# Fitting a nanobody to RlpA

A phenylalanine in a loop stood at the centre of the site that this nanobody addressed on RlpA, a probable endolytic peptidoglycan transglycosylase from the Bacteroidota/Chlorobiota group. All structures and binding effects here were computed rather than measured.

Target sequence: MESYSYFPKSFTGKASYYGDQFESRRTANGEIFQQRKLTAAHRDLPFGTMLKVRNLKNQKEVIVRVNDRGPFVAGRVLDLSRSAAEQIGMLRDGVADVEIEILGQE

Starting nanobody: QVQLQESGGGLVQAGGSLRLSCAGSGRLSNFEVVAWFRQAPGKEREFVSSIDMSDGSPVYRDSVKGRFTIARDNAANAVYLQMNSLKPEDTAVYYCAAGSSGKSLDYWGQGTQVTVSS

Folding the sequences together gives this model.
Amino acid sequence: MESYSYFPKSFTGKASYYGDQFESRRTANGEIFQQRKLTAAHRDLPFGTMLKVRNLKNQKEVIVRVNDRGPFVAGRVLDLSRSAAEQIGMLRDGVADVEIEILGQE
Amino acid sequence: QVQLQESGGGLVQAGGSLRLSCAGSGRLSNFEVVAWFRQAPGKEREFVSSIDMSDGSPVYRDSVKGRFTIARDNAANAVYLQMNSLKPEDTAVYYCAAGSSGKSLDYWGQGTQVTVSS
Repeated sequence: MESYSYFPKSFTGKASYYGDQFESRRTANGEIFQQRKLTAAHRDLPFGTMLKVRNLKNQKEVIVRVNDRGPFVAGRVLDLSRSAAEQIGMLRDGVADVEIEILGQE
Repeated sequence: QVQLQESGGGLVQAGGSLRLSCAGSGRLSNFEVVAWFRQAPGKEREFVSSIDMSDGSPVYRDSVKGRFTIARDNAANAVYLQMNSLKPEDTAVYYCAAGSSGKSLDYWGQGTQVTVSS
């Protein structure tokens, strides 16, 4: 039968960040996207999931809330708001290898 | 402006199979990604599968792995979703979508109904 588990889950993959054309568009959970807020897109995680995202190149971290869906290509696991991407020092690179830890729901 | 059109939906008994097709008015291989989504009444539209149009690499929602297969046929200008071992919970309108980046799916089809009866 259906069961559930409560254990920390982490995974790795590539993260990118939103282009400015998405500013003020509605996200998949119905919010208005703002580059200044610490949010992320994930294909399947429930909206409101809190993630700790660590850039593996420089070890900088940010905590983001899932409010959108995507990205939809193999190997890419997360899209960050520009503010979140800036906080982990990935703006220049455009794409970063990250470790993502699920912290819970907001 | 590419228009996408799904086909292959219908009514099928649990355990059965259907093959969905996504055709485009322009070349699908010009997109970075083609994906399938589904939406049941009263539920959030959810990701089902995607295919990287450059190398054919697929991604699947966990609940469909091993049952669904996404494939492309660039010569036929089509992307297919083979759905096997169908369950009533697979009942939904299925949408094909495409985007020029792995983030943005700017083109959407009208959807095709899949109904799986017990």

Numbering runs sequentially along each chain, without an antibody scheme. In the starting model, target Phe72 lay against the binder's Val33, Phe37, Phe47, Ser50 and Leu105, while its backbone hydrogen-bonded to binder Ser50 and Gly102. Lys103, in the nanobody's third binding loop (CDR3), rested against target Tyr18, Phe22 and Asp79. The framework's Glu44 and Arg61 formed salt bridges with target Arg69 and Asp44, respectively.

A script chose the binder mutations, applying each set to the best design so far, the incumbent.

1. K103W/S104L was predicted to reduce affinity. Both of the original CDR3 residues had touched target Phe22, and Lys103 also reached Tyr18 and Asp79. Tryptophan and leucine often suit aromatic neighbours, but this variant could not be placed reliably on the target. The added bulk may have been more than the patch could accept.

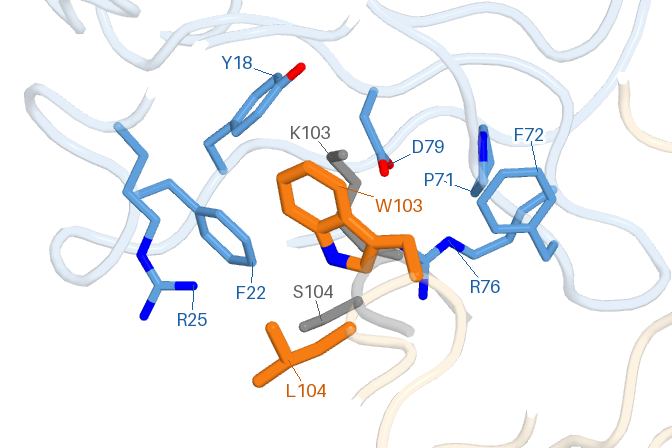
K103W/S104L near target Tyr18, Phe22 and Asp79, with old side chains in gray, new ones in orange and target residues in blue. In every panel, a dashed line is a polar contact in that particular model; the text goes by what most predictions agree on, which may be fewer bonds.

2. With E32Y/K103S swapped in, the nanobody ended up a weaker predicted binder. Glu32 in CDR1 had leaned on target Val73, and tyrosine replaced its charge with a ring, while serine greatly shortened the side chain at 103. No dependable binding arrangement emerged, so the contacts could not show which mutation was responsible.

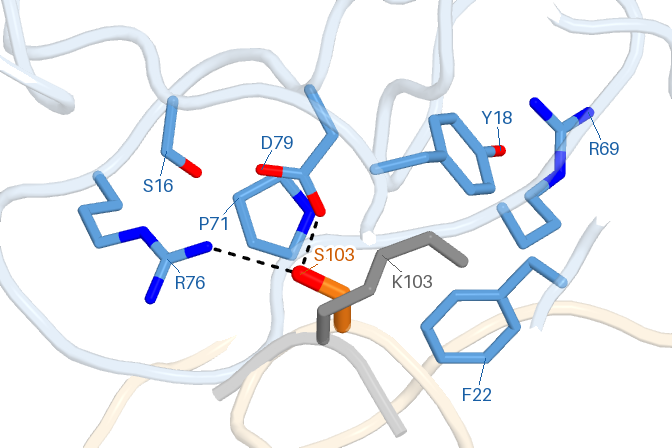
K103S with target Tyr18, Phe22, Arg76 and Asp79.

3. When it came to E32F/L105Y, modelled binding got worse. Aromatic rings replaced Glu32, beside target Val73, and Leu105, against target Phe72. Tyrosine is stiffer and more polar than leucine and may have disturbed the packing around that ring, though the variant's placement was too uncertain to tell.

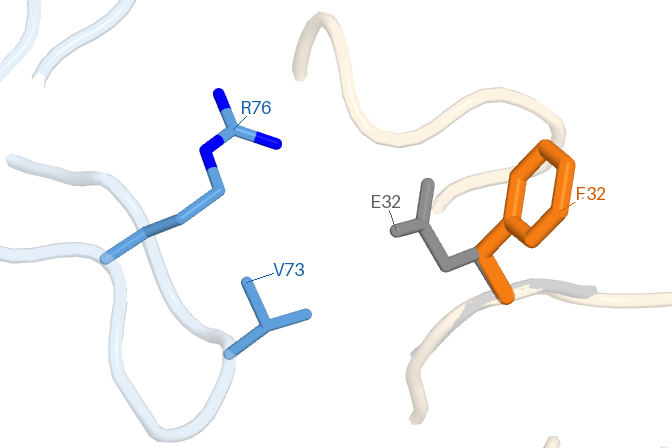
E32F laid onto the earlier design's pose, beside target Val73 and Arg76.

4. S57D/K103W tended to worsen computed binding. Ser57 in CDR2 had only grazed target Ala74, whereas Lys103 had been well within the interface. The new contacts were unresolved. A second setback involving Trp103 suggested that its large ring fitted poorly, although it had company both times.

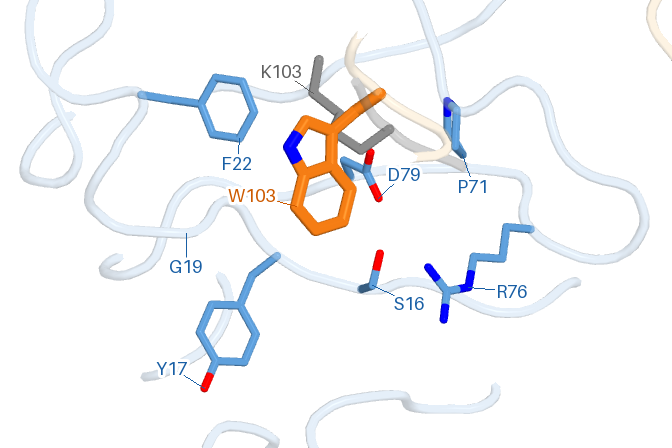
K103W with target Phe22, Pro71, Arg76 and Asp79.

5. The S50M/S57V variant was predicted to bind far less tightly than the incumbent. Ser50 in CDR2 had both touched target Phe72 and hydrogen-bonded to its backbone. Methionine has no hydroxyl and needs more room, making it a likelier culprit than valine at peripheral position 57. The model offered no trustworthy complex in which to check this.

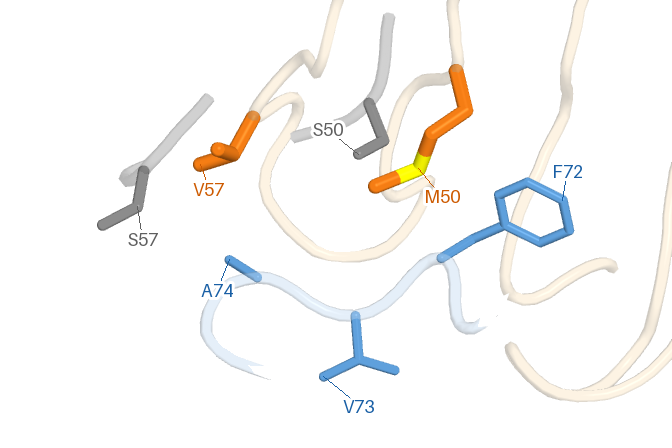
S50M/S57V alongside target Phe72, Val73 and Ala74.

6. With S57A/K103S applied, predicted binding was enhanced, and this variant became the incumbent. Ala57 brushed target Ala74 just as serine had. Ser103 exchanged lysine's packing for hydrogen bonds to target Arg76 and Asp79, a natural role for a hydroxyl that can both donate and accept. That exchange plausibly explained the gain and cast suspicion on E32Y in variant 2, although K103S was never tested alone.

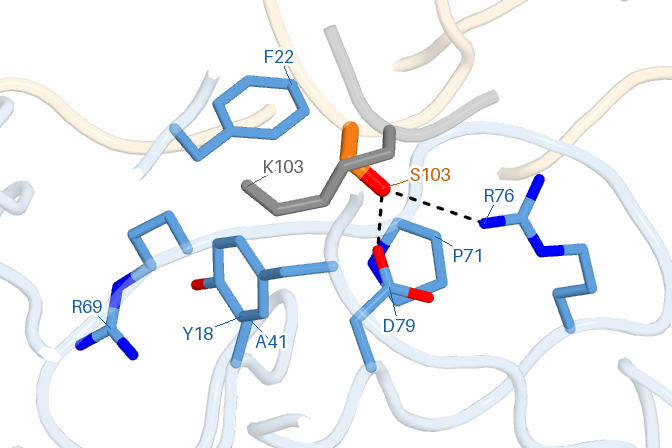
K103S among target Tyr18, Phe22, Arg76 and Asp79.

7. S50Y/L105I came out as strongly affinity-reducing in the prediction. Both original residues had lain against target Phe72, and the variant found no convincing position. Tyrosine keeps a hydroxyl but holds it much farther out than serine, probably too far for the same backbone hydrogen bond. Isoleucine's different branching may have added to the cost.

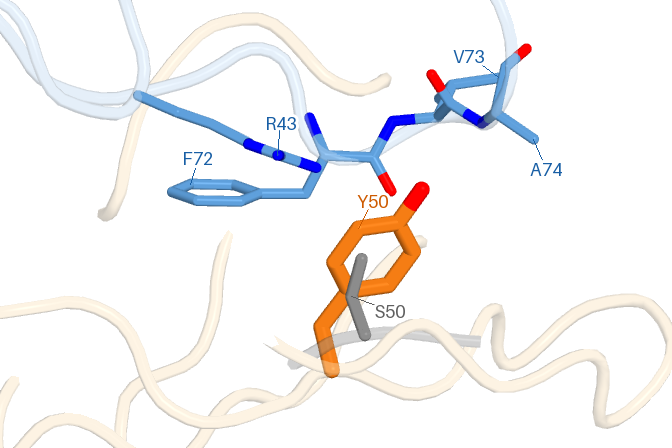
S50Y with target Arg43, Phe72, Val73 and Ala74.

8. Swapping in E32D/V33I left a weaker binder in the model. In the incumbent, Glu32 only skimmed target Val73 and Arg76, while Val33 sat against Phe72 and Val73. These CDR1 mutations were conservative, one removing a carbon and the other adding one. Space around Val33 may have been tight, but there was no reliable geometry to confirm it.

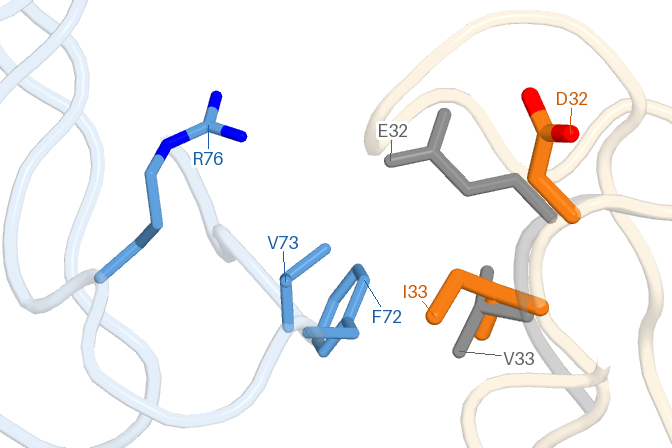
E32D/V33I beside target Phe72, Val73 and Arg76.

9. As for L105F/D106F, predicted binding stayed about where it was, and the incumbent was kept. Phe105 touched target Phe72 as leucine had. Where Asp106 had lacked a steady partner, Phe106 met target Gln21 and Arg25, and its backbone hydrogen-bonded to Arg25. The nanobody also shifted: its Ser103 gained contact with target Tyr18, but its Val33 left target Phe72 and its Phe47 left target Arg43. Gains and losses seemingly cancelled.

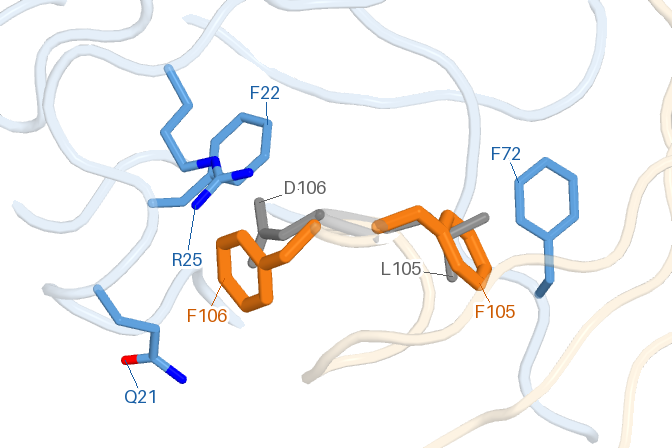
L105F/D106F with the old binder laid onto the new pose, near target Gln21, Phe22, Arg25 and Phe72.

10. V34M/D52E improved computed binding, and both mutations were carried forward. Asp52 in CDR2 had made no lasting contact, but glutamate, one carbon longer, reached target Val73 and hydrogen-bonded to the backbone of Ala74. Binder Val33 meanwhile lost touch with Val73. The extra reach may have helped, though an indirect effect from position 34, which had no steady target contact before or after, could not be excluded.

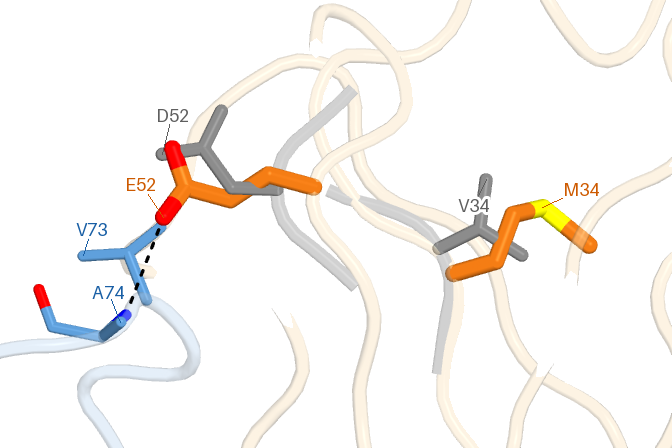
V34M/D52E with target Val73 and Ala74.

11. The G102Y/S103M variant was expected to bind much less tightly than the incumbent, and its position on the target was unclear. Gly102 had bonded backbone to backbone with target Phe72, a close approach that a large side chain could obstruct. Methionine also removed the hydroxyl that suited Ser103 to target Arg76 and Asp79. Either change could have unsettled CDR3.

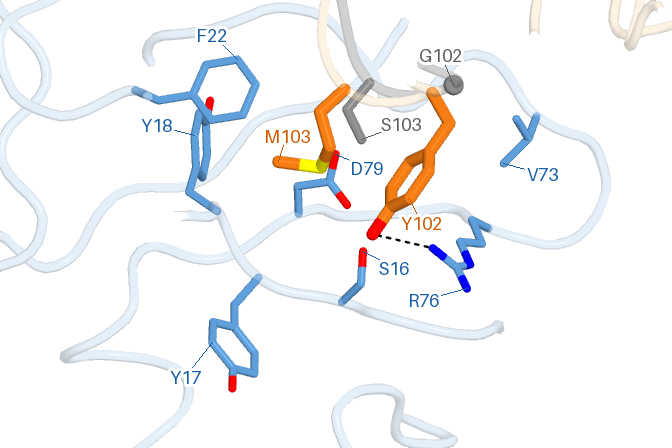
G102Y/S103M near target Tyr18, Val73, Arg76 and Asp79.

12. With V59L/S103T in place, modelled binding was reduced. Leu59 in CDR2 kept valine's contacts with target Arg43 and Val73 but traded Ala74 for Phe72. Thr103 gained packing against target Tyr18 and Phe22 and kept the hydrogen bond to Asp79, but lost the one to Arg76. One reading was that added nonpolar contact did not repay the missing bond.

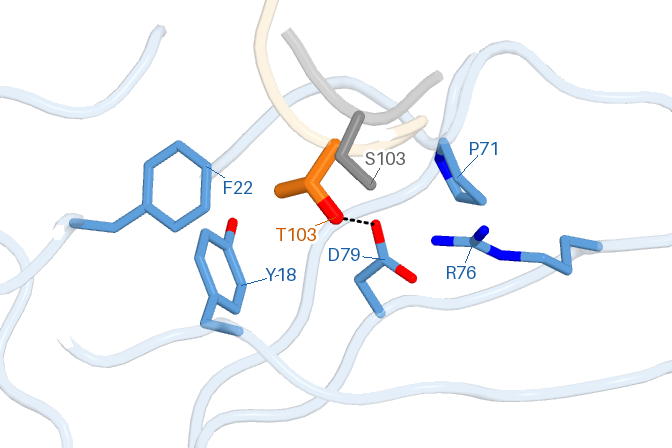
S103T among target Tyr18, Phe22, Arg76 and Asp79.

13. E52Y/G102K was predicted to reduce affinity sharply. Tyrosine replaced the glutamate that had reached target Val73 and Ala74, and lysine put a long, charged side chain where glycine had met the Phe72 backbone. The complex was poorly defined, but together with variant 11 it hinted that position 102 had little room to spare.

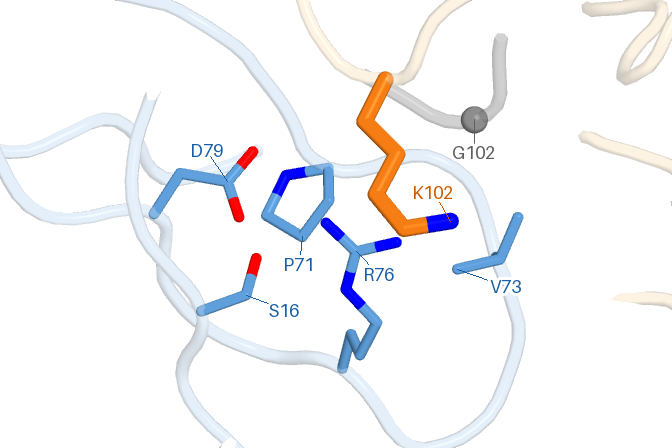
G102K laid onto the earlier design's pose, near target Pro71, Val73, Arg76 and Asp79.

14. With S50I/A57L swapped in, the nanobody ended up a far weaker predicted binder, with no settled orientation. Isoleucine could not supply Ser50's side-chain hydrogen bond to target Phe72, and leucine enlarged a residue that had scarcely reached Ala74. As in variant 5, losing the small polar residue at 50 seemed the larger problem.

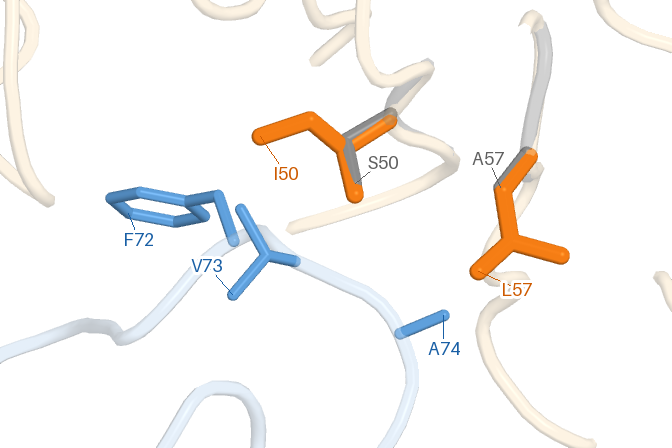
S50I/A57L laid onto the earlier design's pose, alongside target Phe72, Val73 and Ala74.

15. When it came to D55S/S100Y, computed binding got better, making this the new incumbent. Neither position 55 in CDR2 nor 100 in CDR3 touched the target consistently, before or after, and binder Glu52 actually lost its contacts with target Val73 and Ala74. The contacts therefore did not explain the gain. Altered loop shape or the removal of a negative charge were only possibilities.

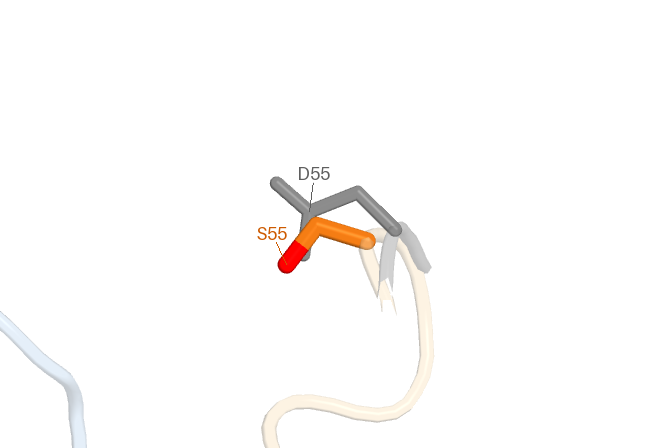
D55S, with no target residue close enough to be drawn.

16. S50R/L105Y greatly worsened predicted binding. Ser50 and Leu105 had both helped enclose target Phe72, and their replacements gave no credible complex. Arginine can donate hydrogen bonds, but its length and charge probably suited the space beside a nonpolar ring poorly. Tyr105 had also featured in the setback of variant 3, so both remained suspects.

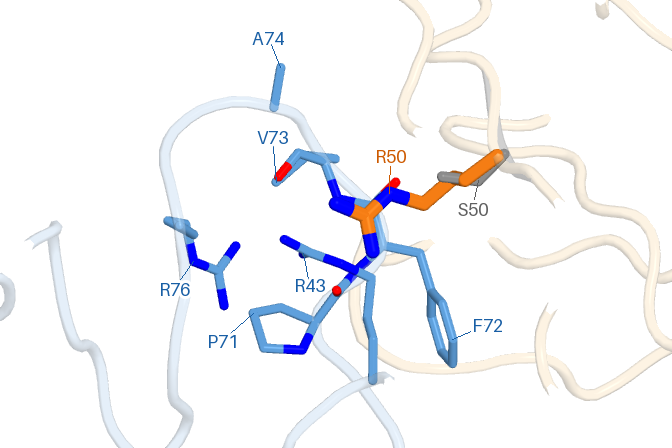
S50R laid onto the earlier design's pose, near target Arg43, Phe72 and Arg76.

17. The V33I/G102W variant bound far less tightly than the incumbent in the model. It enlarged Val33, which had touched target Phe72, and put the biggest side chain at the glycine bonded to that residue's backbone. Although the new contacts could not be established, crowding would fit the large losses seen with every bulky replacement of Gly102.

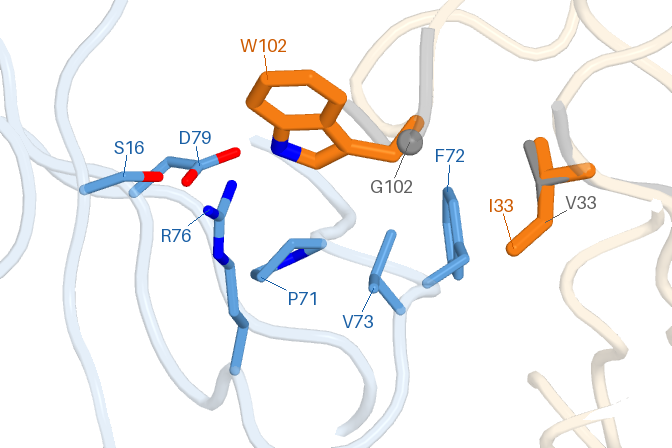
V33I/G102W with target Pro71, Phe72, Val73 and Arg76.

18. With P58S/L105G applied, expected binding was greatly reduced, and the nanobody had no well-defined seat. Glycine removed the Leu105 side chain that had covered part of target Phe72. Pro58 in CDR2 had hardly met Ala74, but proline restrains a backbone, so the pair may have loosened both loops as well as costing hydrophobic contact.

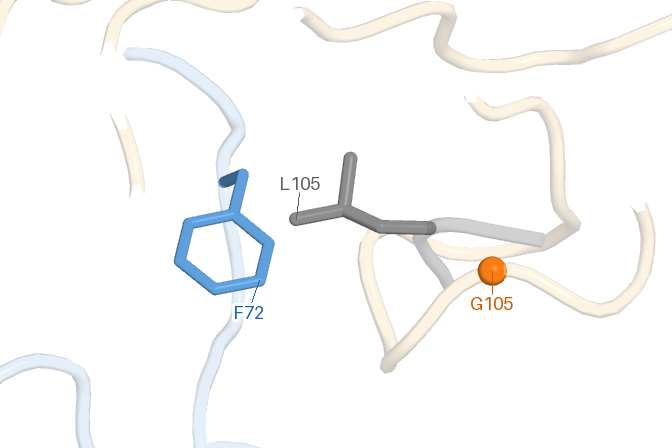
L105G beside target Phe72.

The best design overall was variant 15, carrying V34M/D52E/D55S/S57A/S100Y/K103S. It was predicted to bind far better than the starting nanobody, with moderate confidence in the modelled interface.

Final sequence: QVQLQESGGGLVQAGGSLRLSCAGSGRLSNFEVMAWFRQAPGKEREFVSSIEMSSGAPVYRDSVKGRFTIARDNAANAVYLQMNSLKPEDTAVYYCAAGYSGSSLDYWGQGTQVTVSS

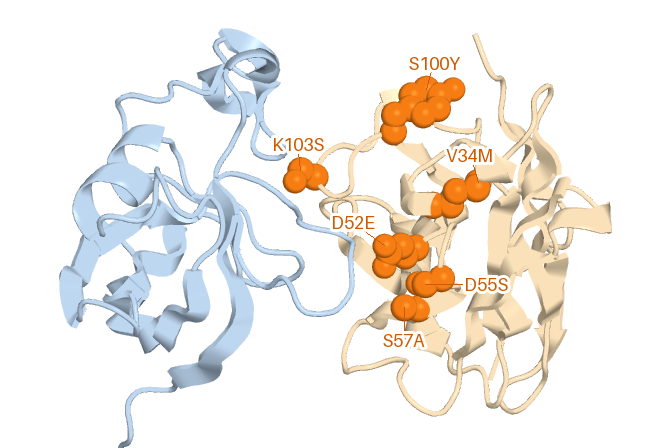
The final complex, with the target in pale blue, the binder in pale orange and side chains that differ from the start as orange spheres.

The predictions favored a binder that fitted closely around target Phe72. Binder Val33, Phe37, Phe47 and Leu105 supplied the hydrophobic lining, while the small Ser50 and Gly102 hydrogen-bonded to its backbone. At binder position 103, they favored a small hydroxyl side chain able to engage both target Arg76 and Asp79. Around this centre, binder Val59 lay against target Arg43, Val73 and Ala74, and binder Ser104 against target Phe22. Complementary charges completed the final interface, with binder Glu44, Arg61 and Asp106 paired to target Arg69, Asp44 and Arg25, respectively.

The clearest things to avoid were larger residues at binder positions 50 and 102, which always accompanied large predicted losses. Variants with tryptophan or methionine at 103, isoleucine at 33, or tyrosine, isoleucine or glycine at 105 also fared worse, while Phe105 was tolerated in one pairing. Because mutations always came in pairs, these preferences remained inferences, but they favored preserving the fit around Phe72 and exploring the loop positions at its edges.